The target is the peptidase S39 domain of replicase polyprotein P2AB from Southern cowpea mosaic virus.

Target sequence: ILGSTYSVVETGGEPKSLVAVKSGDSTLGFGARVYHEGMDVLMVPHHVWYNDKPHTALAKNGRSVDTEDWEVEAACADPRIDFVLVKVPTAVWAKLAVRSTKVLAPVHGTAVQTFGGQDSKQLFSGLGKAKALDNAWEFTHTAPTAKGWSGTPLYTRDGIVGMHTGYVDIGTSNRAINMHFIMSCLVSKMETLPPE

Starting binder: LAWEESAKILERQINKYEEKINLLKNAGLATEEEAKEKLELAREARKEAKEVIENVKDPKEKDRKLRKLLEEFHEKQRKAIKEVFENAMKR

A model of the two together, with the target as the first chain:
Amino acid sequence: ILGSTYSVVETGGEPKSLVAVKSGDSTLGFGARVYHEGMDVLMVPHHVWYNDKPHTALAKNGRSVDTEDWEVEAACADPRIDFVLVKVPTAVWAKLAVRSTKVLAPVHGTAVQTFGGQDSKQLFSGLGKAKALDNAWEFTHTAPTAKGWSGTPLYTRDGIVGMHTGYVDIGTSNRAINMHFIMSCLVSKMETLPPE
Amino acid sequence: LAWEESAKILERQINKYEEKINLLKNAGLATEEEAKEKLELAREARKEAKEVIENVKDPKEKDRKLRKLLEEFHEKQRKAIKEVFENAMKR
């Protein structure tokens, strides 16, 4: 398909956390169930979650669950940092057989893998590397992507380092949100208080 | 004393919040003015804690009030940080 590192994903070979956002047979984009310091949420692009289609669903493993107005942990509509973190009910995750993957800080030069496709029966993957930028909330990567792959996570062996959002230059580098930075800012853990 | 531990926990939470606001400012997601506004929460929380420590005599009541301040600050900081991301589109 696209890119020299593009591969067909065997049935059941995609990561346990990957989920598609669909309207009918159309894939609007992708997201993932992610975990960081007690925060267990769906990460997904703002423009994918807040779409103008009449019906949307989360899909995985031949199953789908219609989306609902679930609680939003945080959101940003800025095209440069286009995300929503959604508190999806555990029962929905169980119906879809989706498990969480931990979020990690991106490291310059780390191998990353993306997943996507327009047909729910056939997924593809791309391989590339993460490249650090000077700012804290974004990085670039070289893994192949295609139209409709918005929100594809950047997987490493140990976890997810970001979410694909767009391109820096046509045909050269992709842009990703440093989700570890975002979630680390949002996490608020109370220390254990002494007994009263 | 229990109130002393509660006060230490509150101070650490305030310090962590200040660090997060400064990180968001340095990352360009909060303006200098927005960061100044958000840091007011930290200043107010310290002022309230100082007033409790200095003015409430009963150690158990002091601890109860400090725990209440901690819970209130926890919610206020969460809301403040969410607002930074919600407002970023306007920059």

All structures here are computed models, and the binding outcomes drawn from them are predictions, not measurements.

What happens when binder Gln13 goes to Tyr and Leu23 to Trp, both in helix 1?

Result: The modelled interaction gets weaker. Both positions previously only grazed the target; now Tyr13 hydrogen-bonds to the backbone of target Lys189 through Glu191, and Trp23 lies against target Phe181. However, binder Ile9, Leu24 and Ala27 lose contacts, so the bulky rings may displace their neighbors.

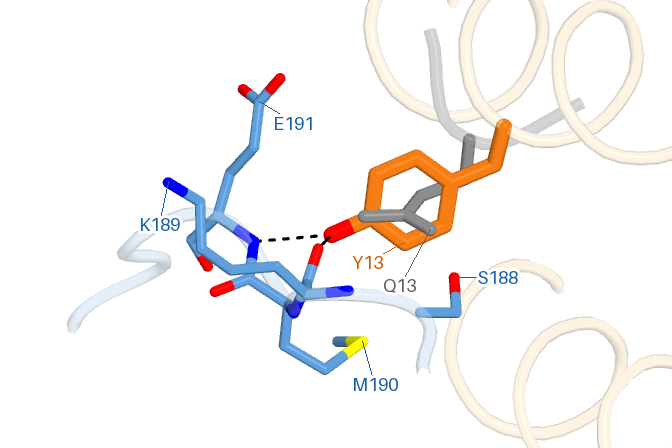
Gln13 to Tyr, with the old side chain gray, the new one orange, and target Ser188 through Glu191 blue. Each close-up shows one of several predicted models, with close polar atoms joined by dashes; the text goes by what most predictions agree on, which may be fewer bonds.

How does swapping binder Arg78 to Lys in helix 3 fare?

Result: Predicted binding is about unchanged. The arginine skims target Glu73, whereas the lysine rests on target Ser188, without evident benefit. The starting design remains the current lead.

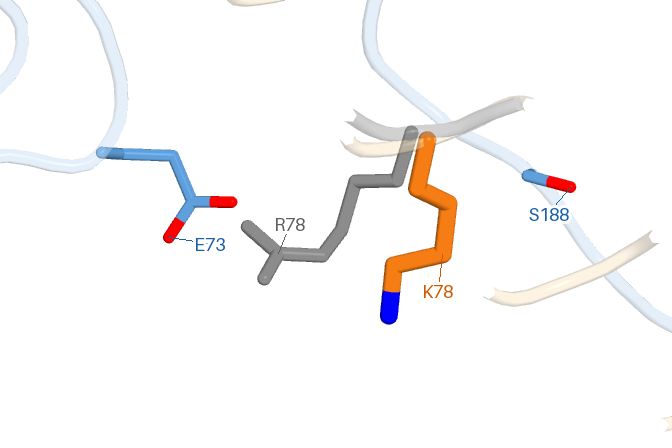
Arg78 to Lys, with target Glu73 and Ser188.

What if binder Leu70 and Met89, in helix 3, both become Ala?

Result: This mutant comes out ahead in the prediction and becomes the current lead. Leu70 sat against target Met190 and Leu193, while Ala70 hardly reaches Met190. Ala89 keeps the methionine's contacts with target Ala77 and Asp78. Smaller side chains may let the helix settle better, though neither swap can be credited alone.

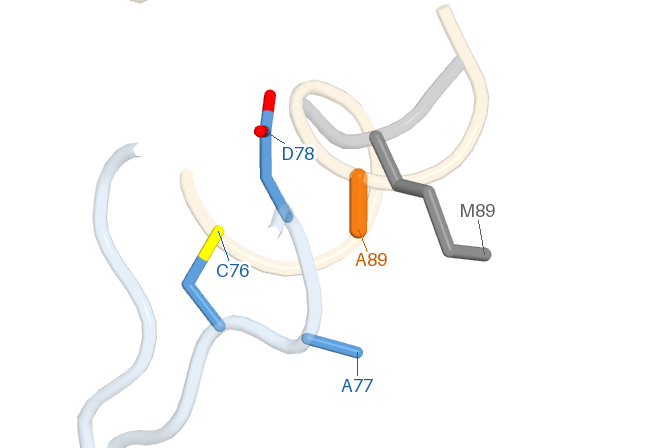
Met89 to Ala, with target Cys76, Ala77 and Asp78.

What follows from changing binder Ala70 to Val and Arg78 to Lys?

Result: The prediction stays level, and neither swap is kept. Val70 restores packing against target Met190 and Leu193. Lys78 still touches target Val187, but lacks the salt bridge to target Glu71 that arginine makes in the current lead, and approaches the positive target Lys87. Gain and loss may cancel, or both may be small.

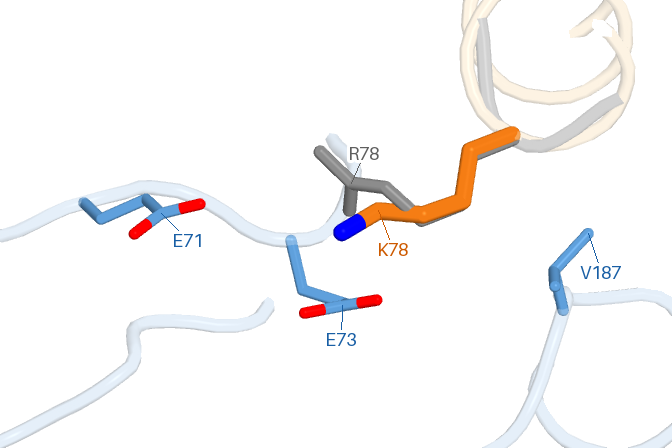
Arg78 to Lys, with target Glu71, Glu73 and Val187.

How does the interface respond to binder Arg67 to Phe, in helix 3?

Result: The swap probably impairs predicted binding. Arginine lies along target Leu193 and Glu196 and hydrogen-bonds to the Pro194 backbone. Phenylalanine reaches target Met190 and Leu193 but cannot donate that bond, which may account for the difference.

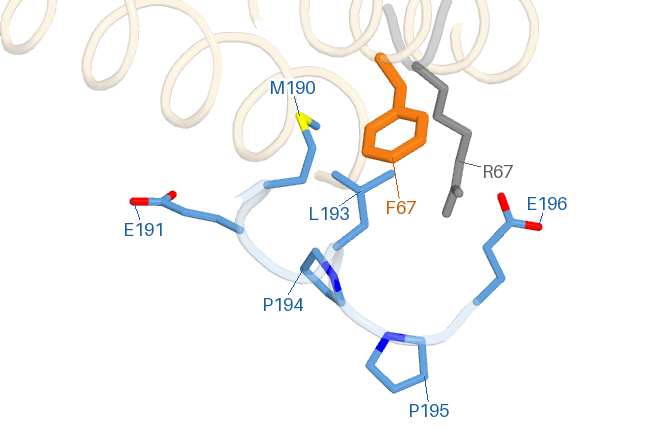
Arg67 to Phe, with target Met190, Leu193, Pro194 and Glu196.

What does binder Arg78 to Lys do alone in the current lead?

Result: Modelled binding holds steady, and arginine stays. Lysine keeps the contact with target Val187 and loses the bridge to target Glu71, while binder Arg67 gains one to target Glu196. The bridge from position 78 therefore seems dispensable.

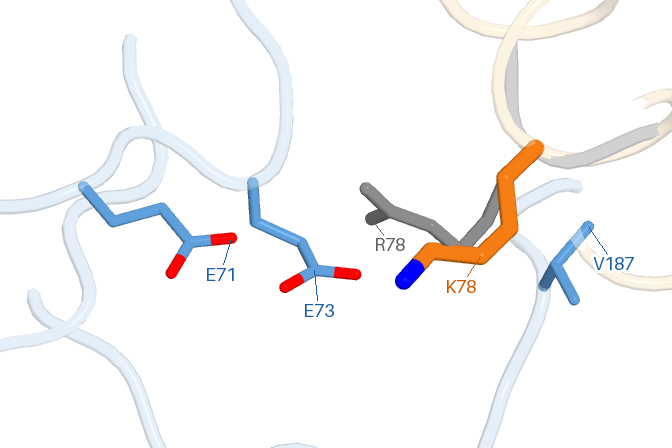
Arg78 to Lys, beside target Glu71, Glu73 and Val187.

What about binder Ala88 to Ile, near the end of helix 3?

Result: The modelled interaction gets stronger, making this the current lead. Alanine scarcely reaches target Cys76 and Asp78, whereas isoleucine packs against both and against target Ile81. The larger hydrophobic side chain appears to fill spare room.

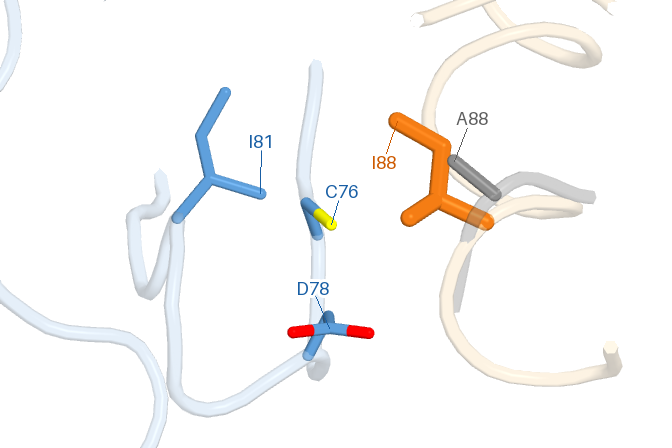
Ala88 to Ile, with target Cys76, Asp78 and Ile81.

What happens one helical turn away when binder Phe85 becomes Val?

Result: The mutant comes out behind in the prediction. The ring spans target Phe83, Ile182 and Leu186, but valine touches only Phe83. It is presumably too short to cover this hydrophobic patch.

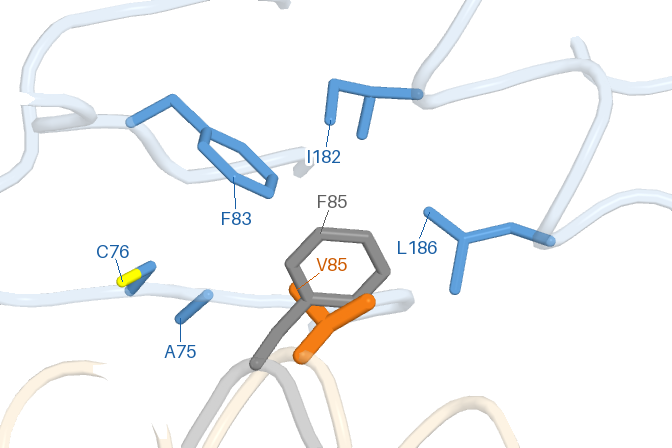
Phe85 to Val, with target Phe83, Ile182 and Leu186.

How do binder Ile9 to Gln and Arg12 to Glu, in helix 1, fare together?

Result: The prediction hardly moves, and the current lead stands. Ile9 lay against target Glu191 and Leu193, and Arg12 formed a salt bridge with Glu191; neither replacement holds a lasting contact. Those interactions may matter little, or new contacts from binder His74 may compensate.

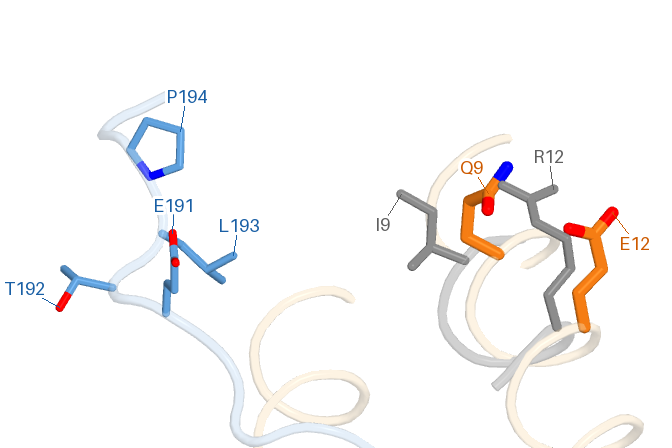
Ile9 to Gln and Arg12 to Glu, with target Glu191 through Pro194.

What if binder Lys20 and Leu24, further along helix 1, both become Val?

Result: The pair is predicted to impair binding slightly. Both positions still touch target Cys185, but the lysine's hydrogen bond to the backbone of target Leu186 disappears. That loss, or valine's poor fit in helices, could explain the dip.

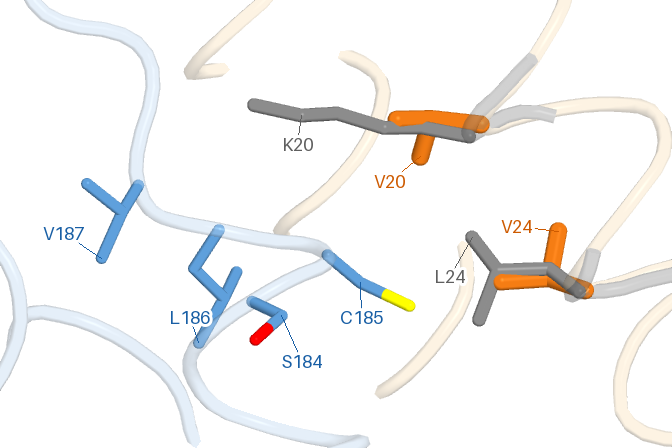
Lys20 to Val and Leu24 to Val, with target Ser184 through Val187.

What comes of swapping binder His74 to Trp in helix 3?

Result: It roughly ties in the prediction and is not kept. Tryptophan retains histidine's contacts with target Lys189 and Met190 and adds Val187. There seems to be room for a larger ring, but little reward.

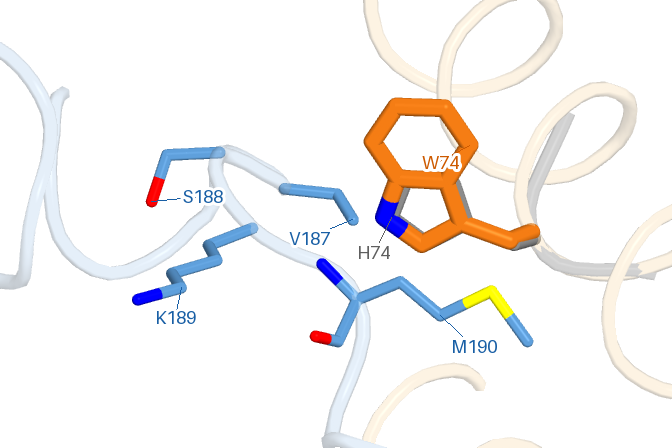
His74 to Trp, with target Val187 through Met190.

How about binder Lys8 to Gln in helix 1, with Asp63 to Leu in helix 3?

Result: The modelled interaction gets slightly stronger, and both swaps enter the current lead. Position 8 has no stable target contact before or after. Asp63 had none either, but Leu63 lies against target Glu196. Added packing and the removal of a negative charge near that glutamate may help, though the swaps are not tested separately.

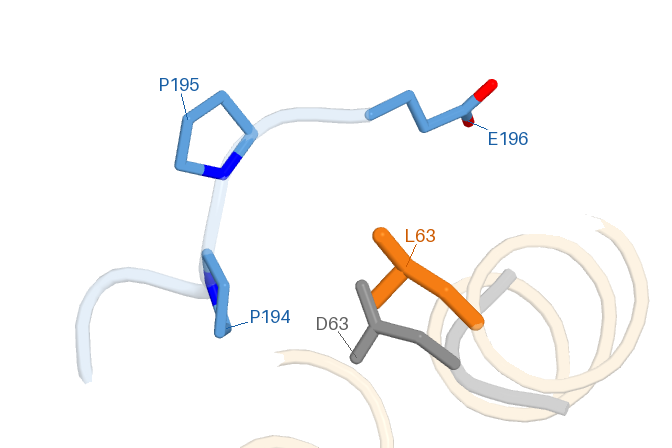
Asp63 to Leu, with target Pro194, Pro195 and Glu196.

What does changing binder Ile81 to Val in helix 3 do?

Result: Predicted binding is much the same, and isoleucine stays. Either side chain reaches target Leu186, suggesting that the extra carbon contributes little.

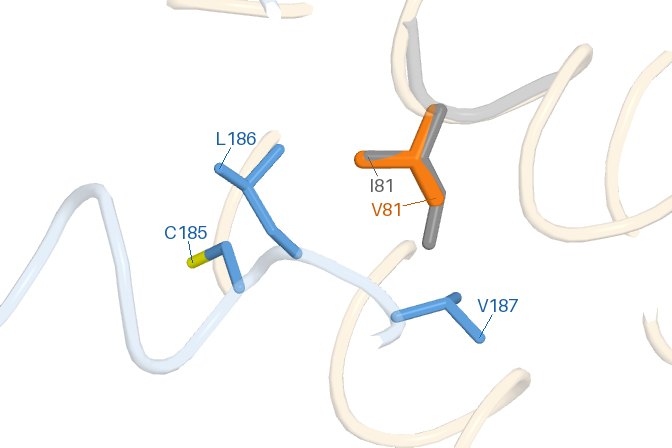
Binder Ile81 to Val, with target Cys185, Leu186 and Val187.

What if binder His74 becomes Asn while Ile88 returns to Ala?

Result: The combination is predicted to impair binding. Asn74 keeps touching target Met190 and trades Lys189 for packing and a backbone hydrogen bond at Ser188. Ala88 largely loses contact with target Cys76 and Asp78. The earlier single swap at 88 makes that loss a likely cause, leaving the asparagine's effect uncertain.

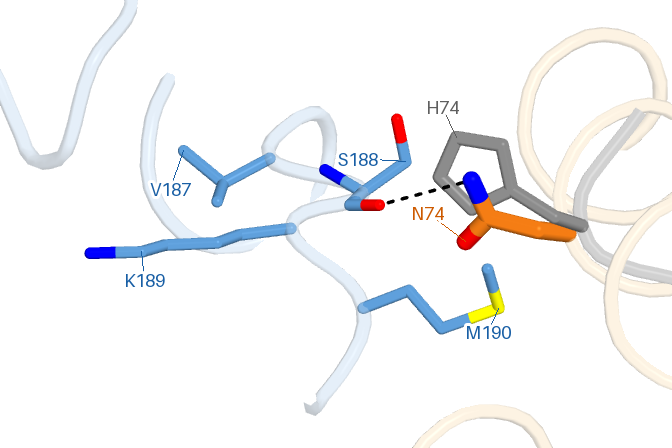
His74 to Asn, with target Val187 through Met190.

How does binder Leu29 to Met, in the loop after helix 1, compare?

Result: The modelled interaction is about as strong as before, so leucine remains. Both residues nestle against target Ile81 and Trp137, and methionine also reaches target Ile182. Either hydrophobic side chain seems adequate.

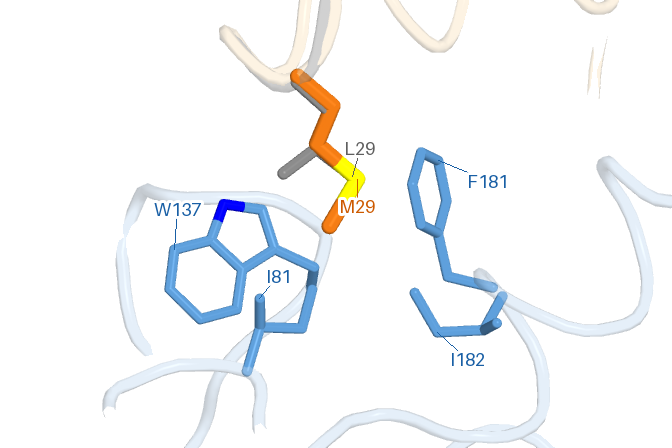
Leu29 to Met, with target Ile81, Trp137, Phe181 and Ile182.

What happens with binder Ile9 to Glu plus Phe85 to Val?

Result: This mutant falls behind in the prediction. Glu9 preserves contact with target Glu191 and Leu193 but brings negative charges together, and binder Arg12 loses its salt bridge. Val85 again gives up target Ile182 and Leu186. Since that swap weakens modelled binding alone, it plausibly explains much of the drop.

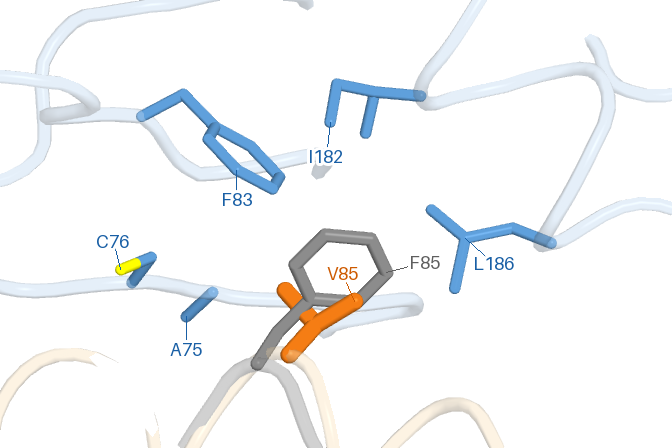
Phe85 to Val, beside target Phe83, Ile182 and Leu186.

What about binder Arg12 to Lys with Phe85 to Met?

Result: The modelled interaction gets slightly weaker, and neither swap is kept. Lys12 only brushes target Glu191, where arginine made a salt bridge. Met85 still spans target Phe83, Ile182 and Leu186, which may be why the penalty is milder than with valine. Either swap could be responsible for it.

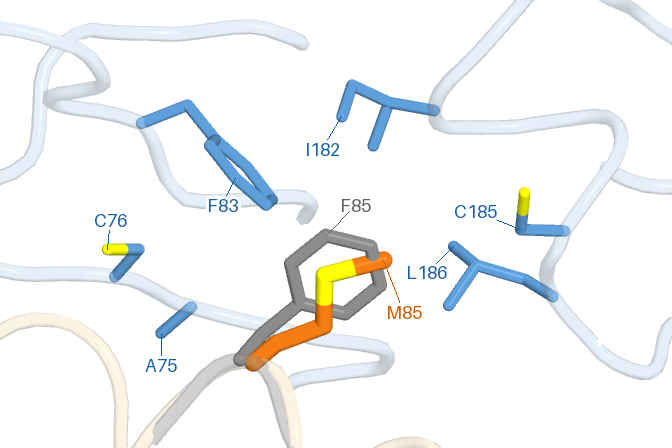
Phe85 to Met, with target Phe83, Ile182 and Leu186.

The best design overall carries Lys8 to Gln, Asp63 to Leu, Leu70 to Ala, Ala88 to Ile and Met89 to Ala. It comes out far ahead of the start in the prediction, with a confidently modelled interface.

Final binder: LAWEESAQILERQINKYEEKINLLKNAGLATEEEAKEKLELAREARKEAKEVIENVKDPKEKLRKLRKLAEEFHEKQRKAIKEVFENIAKR

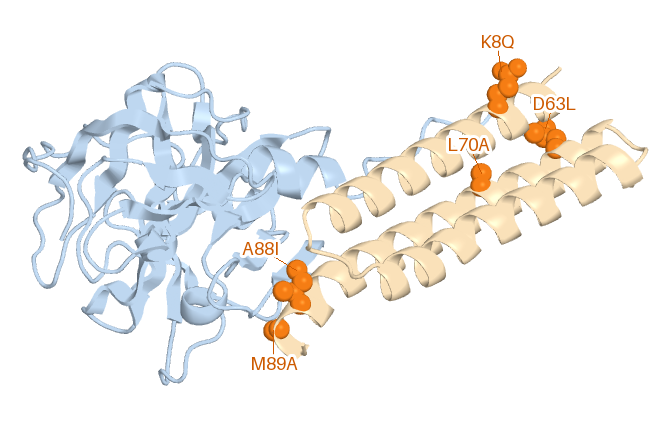
The final complex, with the target pale blue, the binder pale orange, and side chains that differ from the start as orange spheres.

Against this target, the predictions most clearly favor hydrophobic side chains with enough reach near the end of binder helix 3. Phe85 covers target Phe83, Ile182 and Leu186, and Ile88 fills the space beside target Cys76 and Asp78. Alanines at binder positions 70 and 89 are favored as a pair, as are Gln8 and Leu63, more modestly.

Long, positive side chains that bond to the target backbone also appear worth keeping: probably binder Arg67, and possibly Lys20, which is changed only alongside Leu24. The predictions tolerate Leu or Met at binder position 29, His or Trp at 74, Arg or Lys at 78, and Ile or Val at 81.

They disfavor shortening binder position 85 or 88, placing large aromatics at both 13 and 23, and, slightly, putting valines at both 20 and 24. Added contacts alone do not ensure stronger predicted binding, so judge each swap together with what its neighbors lose.